# Substitutions in a minibinder designed against YggX

The target was the Fe(II) trafficking protein YggX from Myxococcota.

Target sequence: MNQARVVQCIKLGEELPGIPFQPLPTEFGKLLFEKVSMQAWQMWLRESPRLINTYRVDLQTAEGRAFLENQMKIFFGFEQGDMADTAWRPPEEG

Starting minibinder sequence: DDEDEEEIIAKLYYLFGLYREYRESGEDEKAEEYLRQFREVYRRNGLDGFIARVARFLLRMMMEQ

Modelled complex:
């Protein structure tokens, strides 16, 4: 009777396969598991290193991780706001 | 300790993201360096629990490319 788990993806606005496990150990991680599709999660995983490098986020600090969580909330649409600008690109030859 | 777990998981996602970014841009040597760092973070923090679940899933994604 159980079907593959789908969620109403808050980011993409349709029912899509969910993340197959809780992606973070926090309360926010439970919200991601419940409301964000695997596809949208992968979009964030592509964007997040650019944010980290652009703003030199220190993942060893609670402040750095809180910045990312706030950006995550804006990215997925849990909170209103503008995403931080990520003009930085990985170094390329050329 | 909860802070260490959150830090470790954040590092795993970051290194995974850099791996994929450099693979997409054709920078395979840089991508391999981030995979090496990913494996170090994973091995240093054990093969059990929440960290292991995240790490194994991300490794599967990287190996299936």
């Amino acid at each position: 009777m159980n079907q593959a788990r789908v969620v109403q993806c808050i980011k993409l606005g349709e029912e899509l396969p969910g993340i197959p496990f809780q992606p973070l150990p926090t309360e926010f991680g439970k919200l991601l598991f419940e409301k964000v599709s695997m596809q949208a999660w992968q979009m964030w995983l592509r964007e997040s290193p650019r944010l980290i490098n652009t703003y030199r986020v220190d993942l060893q600090t609670a402040e750095g991780r809180a910045f990312l969580e706030n950006q995550m909330k804006i990215f997925f649409g849990f909170e209103q706001g503008d995403m931080a600008d990520t003009a930085w690109r990985p170094p390329e030859e050329g | 300790d909860d802070e260490d777990e959150e830090e470790i998981i954040a590092k795993l996602y970051y290194l995974f993201g850099l791996y994929r970014e450099y693979r997409e841009s054709g920078e395979d040597e840089k991508a391999e360096e981030y995979l090496r760092q990913f494996r170090e973070v994973y091995r240093r923090n054990g093969l059990d629990g929440f960290i292991a679940r995240v790490a194994r899933f991300l490794l599967r994604m990287m190996m299936e490319q």

Binding was never measured, and all structures and outcomes described here were computed predictions.

## Tyr13Asp + Tyr14Phe

Tyr13Asp + Tyr14Phe was a large loss for predicted binding. In helix 1 of the starting binder, Tyr13 hydrogen-bonded to the backbone of target Pro23 and lay against target Pro23, Leu24, Trp41 and Leu45, while its neighbour Tyr14 hydrogen-bonded to target Asn53. The mutant could not be placed reliably, so its contacts were unknown. Putting a carboxylate in a hydrophobic site was plausibly costly, although the missing Tyr14 hydroxyl may have contributed. The starting design remained the baseline.

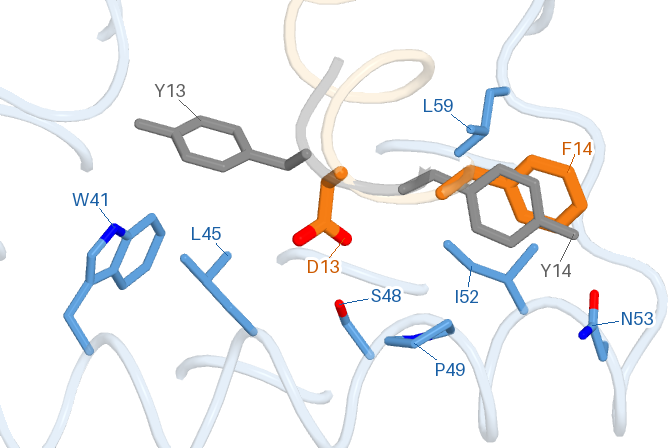
Tyr13Asp + Tyr14Phe laid onto the earlier pose, with old side chains in gray, new ones in orange, and target residues including Trp41, Leu45 and Asn53 in blue. Dashes in these pictures mark polar contacts in a single prediction; the discussion ignores those that don't recur across predictions.

## Ala10Tyr + Lys11Tyr

The predicted outcome of Ala10Tyr + Lys11Tyr for engagement of the target was essentially no change. In binder helix 1, Ala10 had touched only target Leu59, whereas Tyr10 also reached target Leu24, Arg65, Leu68 and Met72. Binder Tyr11 settled against target Leu59, which the lysine had only grazed. The contacts did not explain why this broader coverage brought no benefit, and neither substitution was kept.

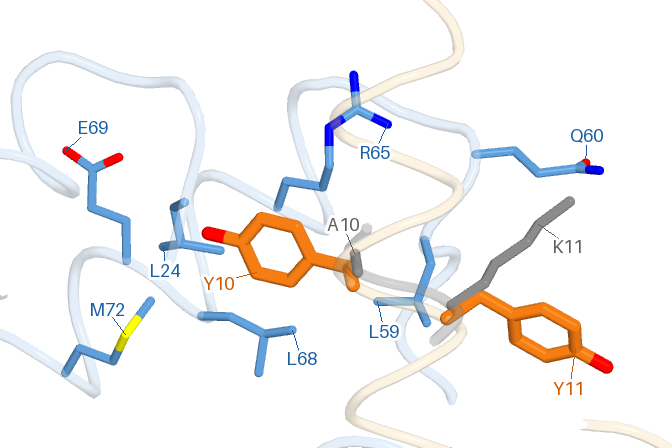
Ala10Tyr + Lys11Tyr with target residues including Leu24, Leu59, Arg65, Leu68 and Met72.

## Tyr22Trp + Val54Ala

Tyr22Trp + Val54Ala merited attention because it impaired modelled binding. Tyr22, in binder helix 1, had rested on target Pro90, but the bulkier tryptophan found no lasting partner. In helix 3, Ala54 still touched target Phe21, though with less hydrophobic surface to offer, and binder Ile9 lost contact with target Pro25. Either substitution could have been responsible, and the baseline stood.

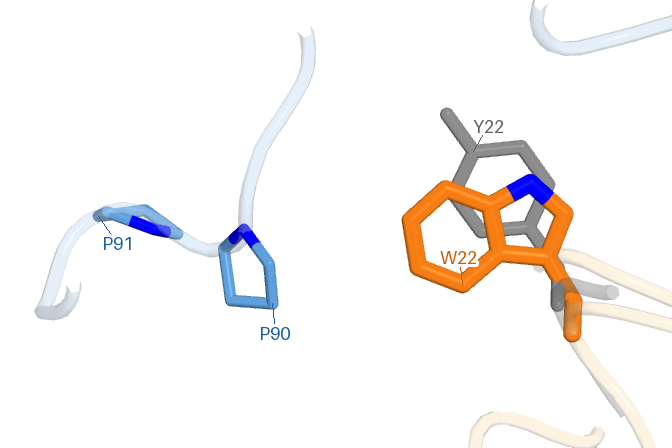
Tyr22Trp with target Pro90 and Pro91.

## Lys11Arg + Met61Gln

Lys11Arg + Met61Gln was predicted to be binding-neutral. Binder Arg11, like the lysine, only brushed target Leu59. In helix 3, Gln61 replaced the methionine's packing against target Met38 and Gln42 with a hydrogen bond to Gln42, which also gained one from binder Arg20. The polar contacts may have offset the lost packing. The mutant was not carried forward.

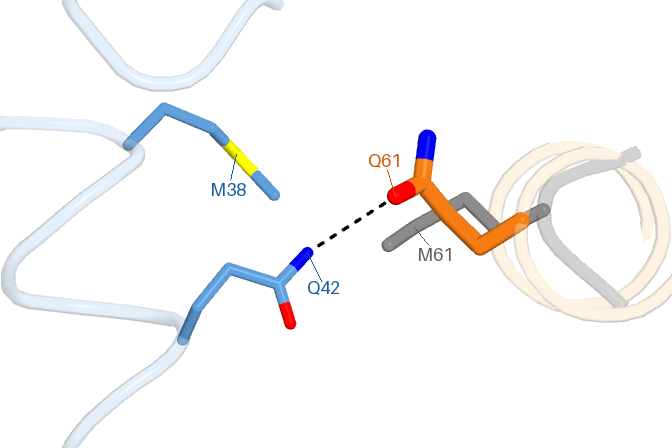
Met61Gln with target Met38 and Gln42.

## Glu5Gln + Ala10Leu

The computed outcome of Glu5Gln + Ala10Leu for target engagement was an improvement. Binder Gln5 lay against target Pro25 as the glutamate had, while Leu10 extended beyond target Leu59 to Leu24, Arg65 and Leu68. Elsewhere in helix 1, Tyr14 left target Leu59, and Glu6 met target Pro25 and approached the like-charged target Glu69.

Leucine probably suited this leucine-lined pocket, although it was not tested alone. Because tyrosine had reached the same residues in a neutral mutant, shape may have mattered more than reach. This mutant became the baseline.

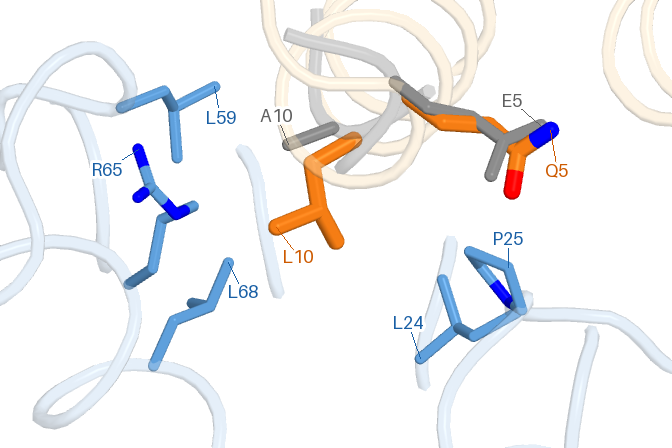
Glu5Gln + Ala10Leu with target Leu24, Pro25, Leu59, Arg65 and Leu68.

## Glu7Ala + Glu21Asn

Glu7Ala + Glu21Asn was of interest because it improved predicted binding. In binder helix 1, Glu7 had leaned on target Gln60, whereas Ala7 only skimmed that region. Asn21 exchanged the glutamate's salt bridge with target Arg50 for a hydrogen bond to the backbone of target Arg46. That bond, or a lower cost of stripping water from uncharged side chains, may have accounted for the gain. Both substitutions joined the baseline.

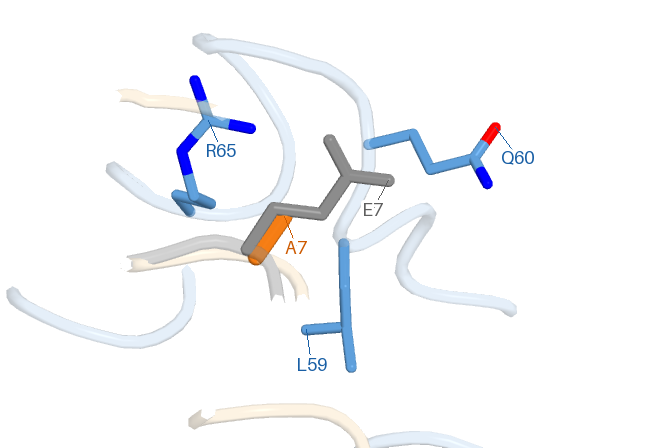
Glu7Ala with target Leu59, Gln60 and Arg65.

## Asp4Arg + Arg53Gln

Asp4Arg + Arg53Gln was neutral for modelled binding. Binder position 4, early in helix 1, made no persistent target contact with either charge. In helix 3, Gln53 lay against target Phe21 as the arginine had, suggesting that this contact did not need a positive charge. The baseline was unchanged.

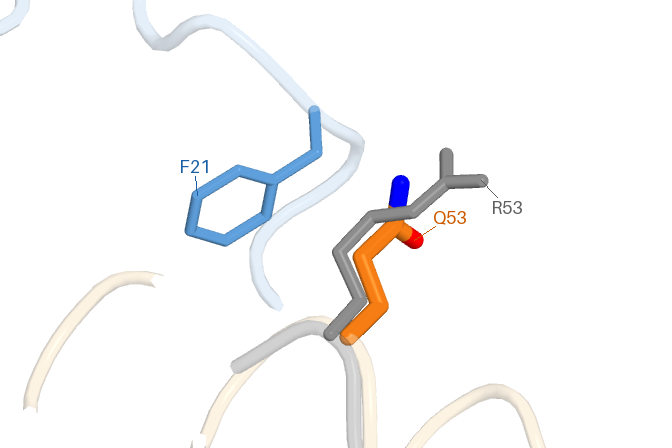
Arg53Gln with target Phe21.

## Leu10Val + Val54Phe

For predicted engagement of the target, the outcome of Leu10Val + Val54Phe was a large loss. Binder Val10 kept target Leu59 but no longer reached Leu24, Arg65 or Leu68. Binder Phe54 spread from target Phe21 onto Gln22 and Pro23, while binder Phe50 lost target Pro23 and binder Gln5 lost target Pro25. An underfilled pocket and crowding by the new ring were both plausible causes. The mutant was discarded.

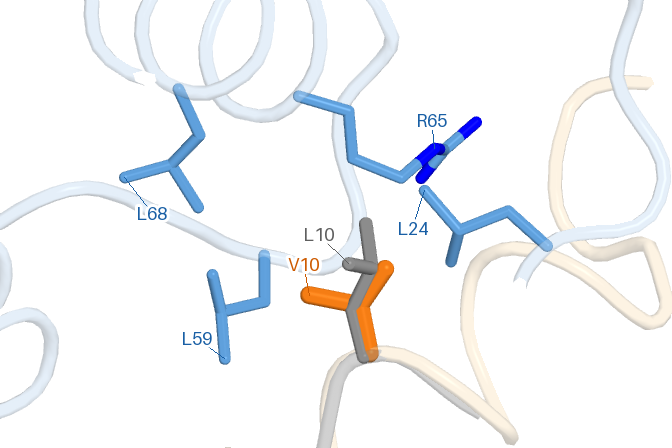
Leu10Val with target Leu24, Leu59, Arg65 and Leu68.

## Glu3Ser + Glu24Val

Glu3Ser + Glu24Val deserved a look because it left computed binding about the same. At opposite ends of binder helix 1, Glu3 and Glu24 had formed salt bridges with target Arg65 and Arg46, respectively. Ser3 barely reached its former partner, and Val24 made no stable contact. These peripheral bridges apparently contributed little, as is common where water competes for the charges. Neither substitution was adopted.

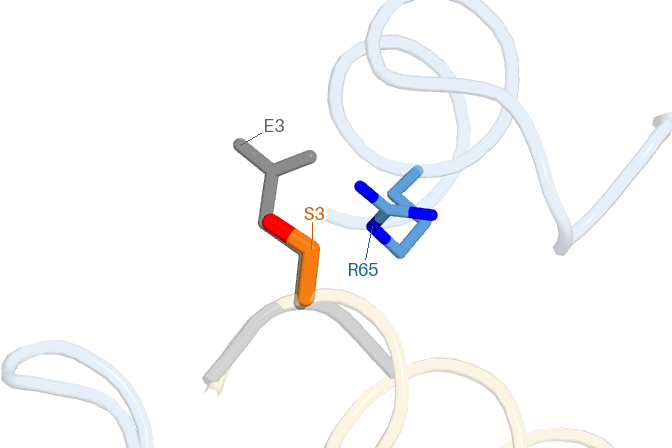
Glu3Ser with target Arg65.

## Glu3Tyr + Glu6Thr

Glu3Tyr + Glu6Thr was binding-neutral in the prediction. Both binder glutamates had paired with target Arg65. Tyr3 had no regular partner, whereas Thr6 stayed against target Pro25 and Thr26, and binder Asp4 came to touch target Arg65. Removing the negative charge near target Glu69 may have compensated for the lost salt bridges. The baseline was retained.

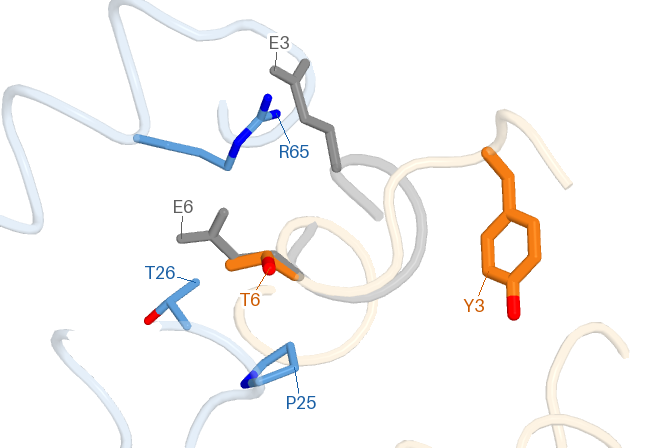
Glu3Tyr + Glu6Thr with target Pro25, Thr26 and Arg65.

## Phe16Tyr + Asn21Arg

The modelled outcome of Phe16Tyr + Asn21Arg for target engagement was a loss. In binder helix 1, Tyr16 remained on target Leu45 and added a hydrogen bond to target Gln42, which lost its contact with binder Met61. Binder Arg21 preserved the bond to the backbone of target Arg46 but brought a positive charge near target Arg50. Repulsion or the disturbed methionine packing may have outweighed the new bond, and the mutant was set aside.

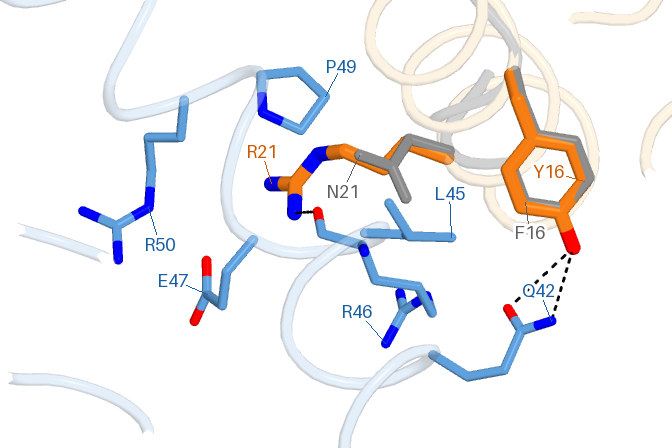
Phe16Tyr + Asn21Arg with target residues including Gln42, Leu45, Arg46 and Arg50.

## Glu6Ala + Leu18Phe

Glu6Ala + Leu18Phe was worth examining because it severely impaired predicted binding. Binder Ala6 held on to target Pro25 but lost Thr26 and Arg65. Farther along helix 1, Phe18 reached past target Pro49 to Asn53. Binder Gln5, Tyr13 and Tyr14 lost their packing against target Pro25, Leu24 and Asn53, respectively.

Since the Thr6 mutant had tolerated losing the same salt bridge, the likelier causes were intrusion by the phenyl ring or the missing contact with target Thr26. The baseline stayed as it was.

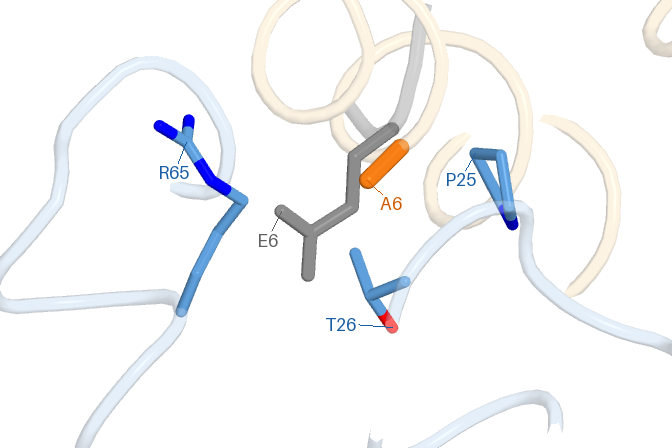
Glu6Ala with target Pro25, Thr26 and Arg65.

## Phe16His + Phe57His

Phe16His + Phe57His was a loss for computed binding. Binder His16 still met target Leu45, but His57 in helix 3 retained only target Phe21, giving up Pro20 and Met38. Binder Leu10 also lost touch with target Leu68. The smaller, more polar imidazole probably covered these nonpolar surfaces less well, although the two positions could not be assessed separately. Both phenylalanines were kept.

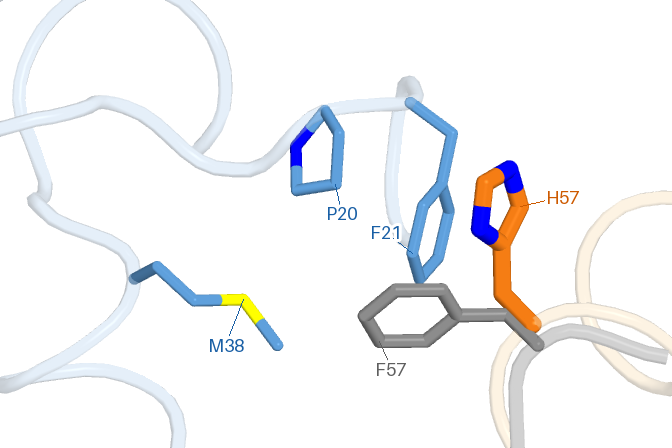
Phe57His with target Pro20, Phe21 and Met38.

## Tyr13Pro + Phe57Asp

The outcome of Tyr13Pro + Phe57Asp for predicted engagement was a large loss. No dependable arrangement of the complex emerged, leaving only the old contacts to interpret. Proline could not reproduce the hydrogen bond from binder Tyr13 to target Pro23 and may have distorted helix 1. Aspartate introduced a charge where binder Phe57 had covered the nonpolar target residues Pro20, Phe21 and Met38. The mutant was dropped.

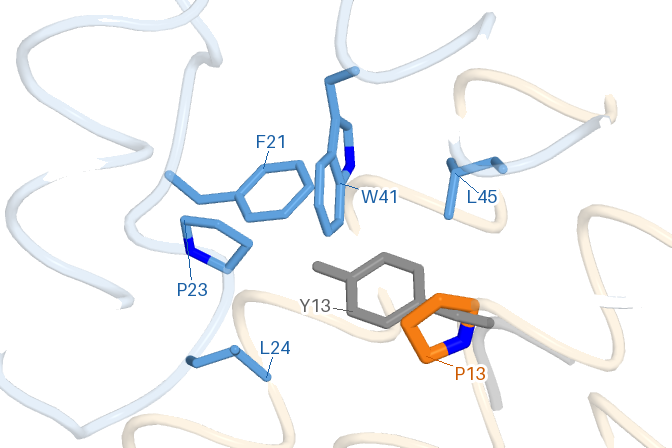
Tyr13Pro with target Phe21, Pro23, Leu24, Trp41 and Leu45.

## Tyr13Leu + Phe50Leu

Tyr13Leu + Phe50Leu was informative because it impaired modelled binding. Binder Leu13 still touched target Trp41 and Leu45 but lost Pro23 and Leu24, including the backbone hydrogen bond. In helix 3, Leu50 kept target Leu24 and Pro25 while trading Gln22 and Pro23 for Phe21, and binder Ile9 shifted from target Pro25 to Leu24. Hydrophobicity alone thus seemed insufficient at one or both substituted positions, and the baseline stood.

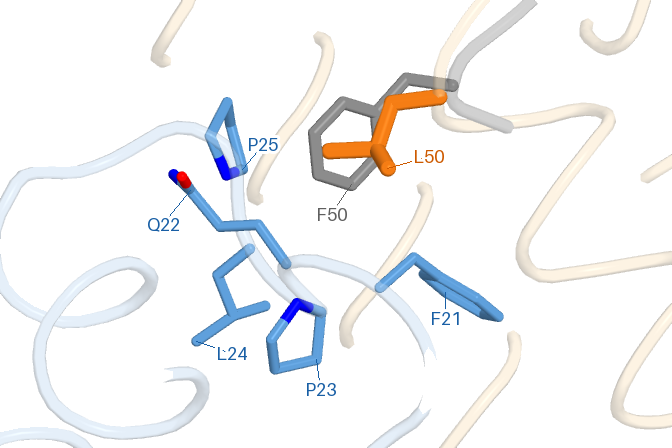
Phe50Leu with target Phe21, Gln22, Pro23, Leu24 and Pro25.

## Tyr34His + Leu35Lys

Tyr34His + Leu35Lys was neutral for predicted binding. Both positions lay in binder helix 2 and had no sustained target contact before or after substitution, which probably explained the tolerance. Neither change was carried forward.

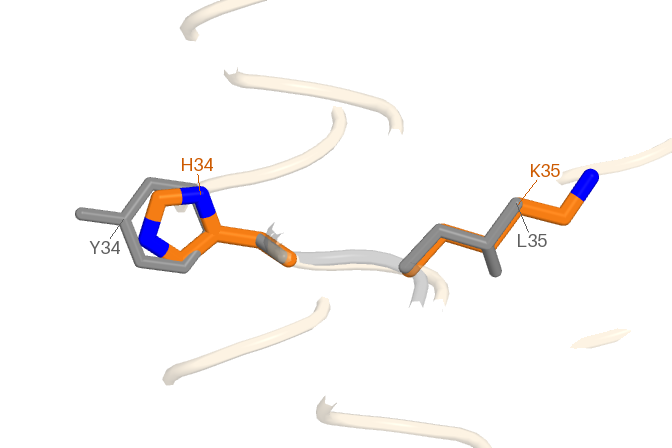
Tyr34His + Leu35Lys, with no target residue close enough to be drawn.

## Glu5Gln + Glu7Ala + Ala10Leu + Glu21Asn

The best design overall carried Glu5Gln + Glu7Ala + Ala10Leu + Glu21Asn, all in helix 1. It was predicted to bind better than the starting design, and its interface was modelled with confidence.

Final minibinder sequence: DDEDQEAIILKLYYLFGLYRNYRESGEDEKAEEYLRQFREVYRRNGLDGFIARVARFLLRMMMEQ

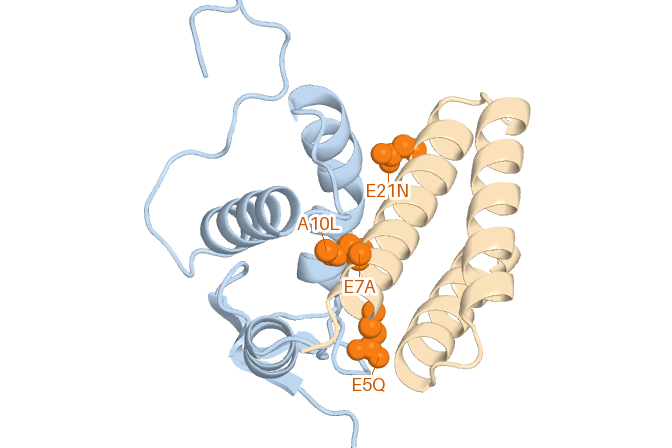
The final complex, with the target in pale blue, the binder in pale orange, and side chains that differ from the start as orange spheres.

The predictions favored a hydrophobic interface carried by binder helices 1 and 3. In helix 1, they favored leucine at position 10 for the pocket formed by target Leu24, Leu59, Arg65 and Leu68, and tyrosines at 13 and 14, which combined packing with hydrogen bonds to target Pro23 and Asn53. Binder Phe16 and Leu18 covered target Leu45 and Pro49. In helix 3, they favored phenylalanines at 50 and 57, with valine at 54, against the target loop from Pro20 to Pro25. At the margins, the preferred binder residues were a small alanine at 7 and a neutral, hydrogen-bonding asparagine at 21, while the salt bridges tested appeared dispensable.

Because substitutions came in pairs, each single-position preference remained an inference. With that caveat, the predictions argued against replacing the binder's central aromatic residues, especially with aspartate or proline, shortening Leu10, putting bulky rings at 18 or 54, and placing a positive charge at 21 beside target Arg50.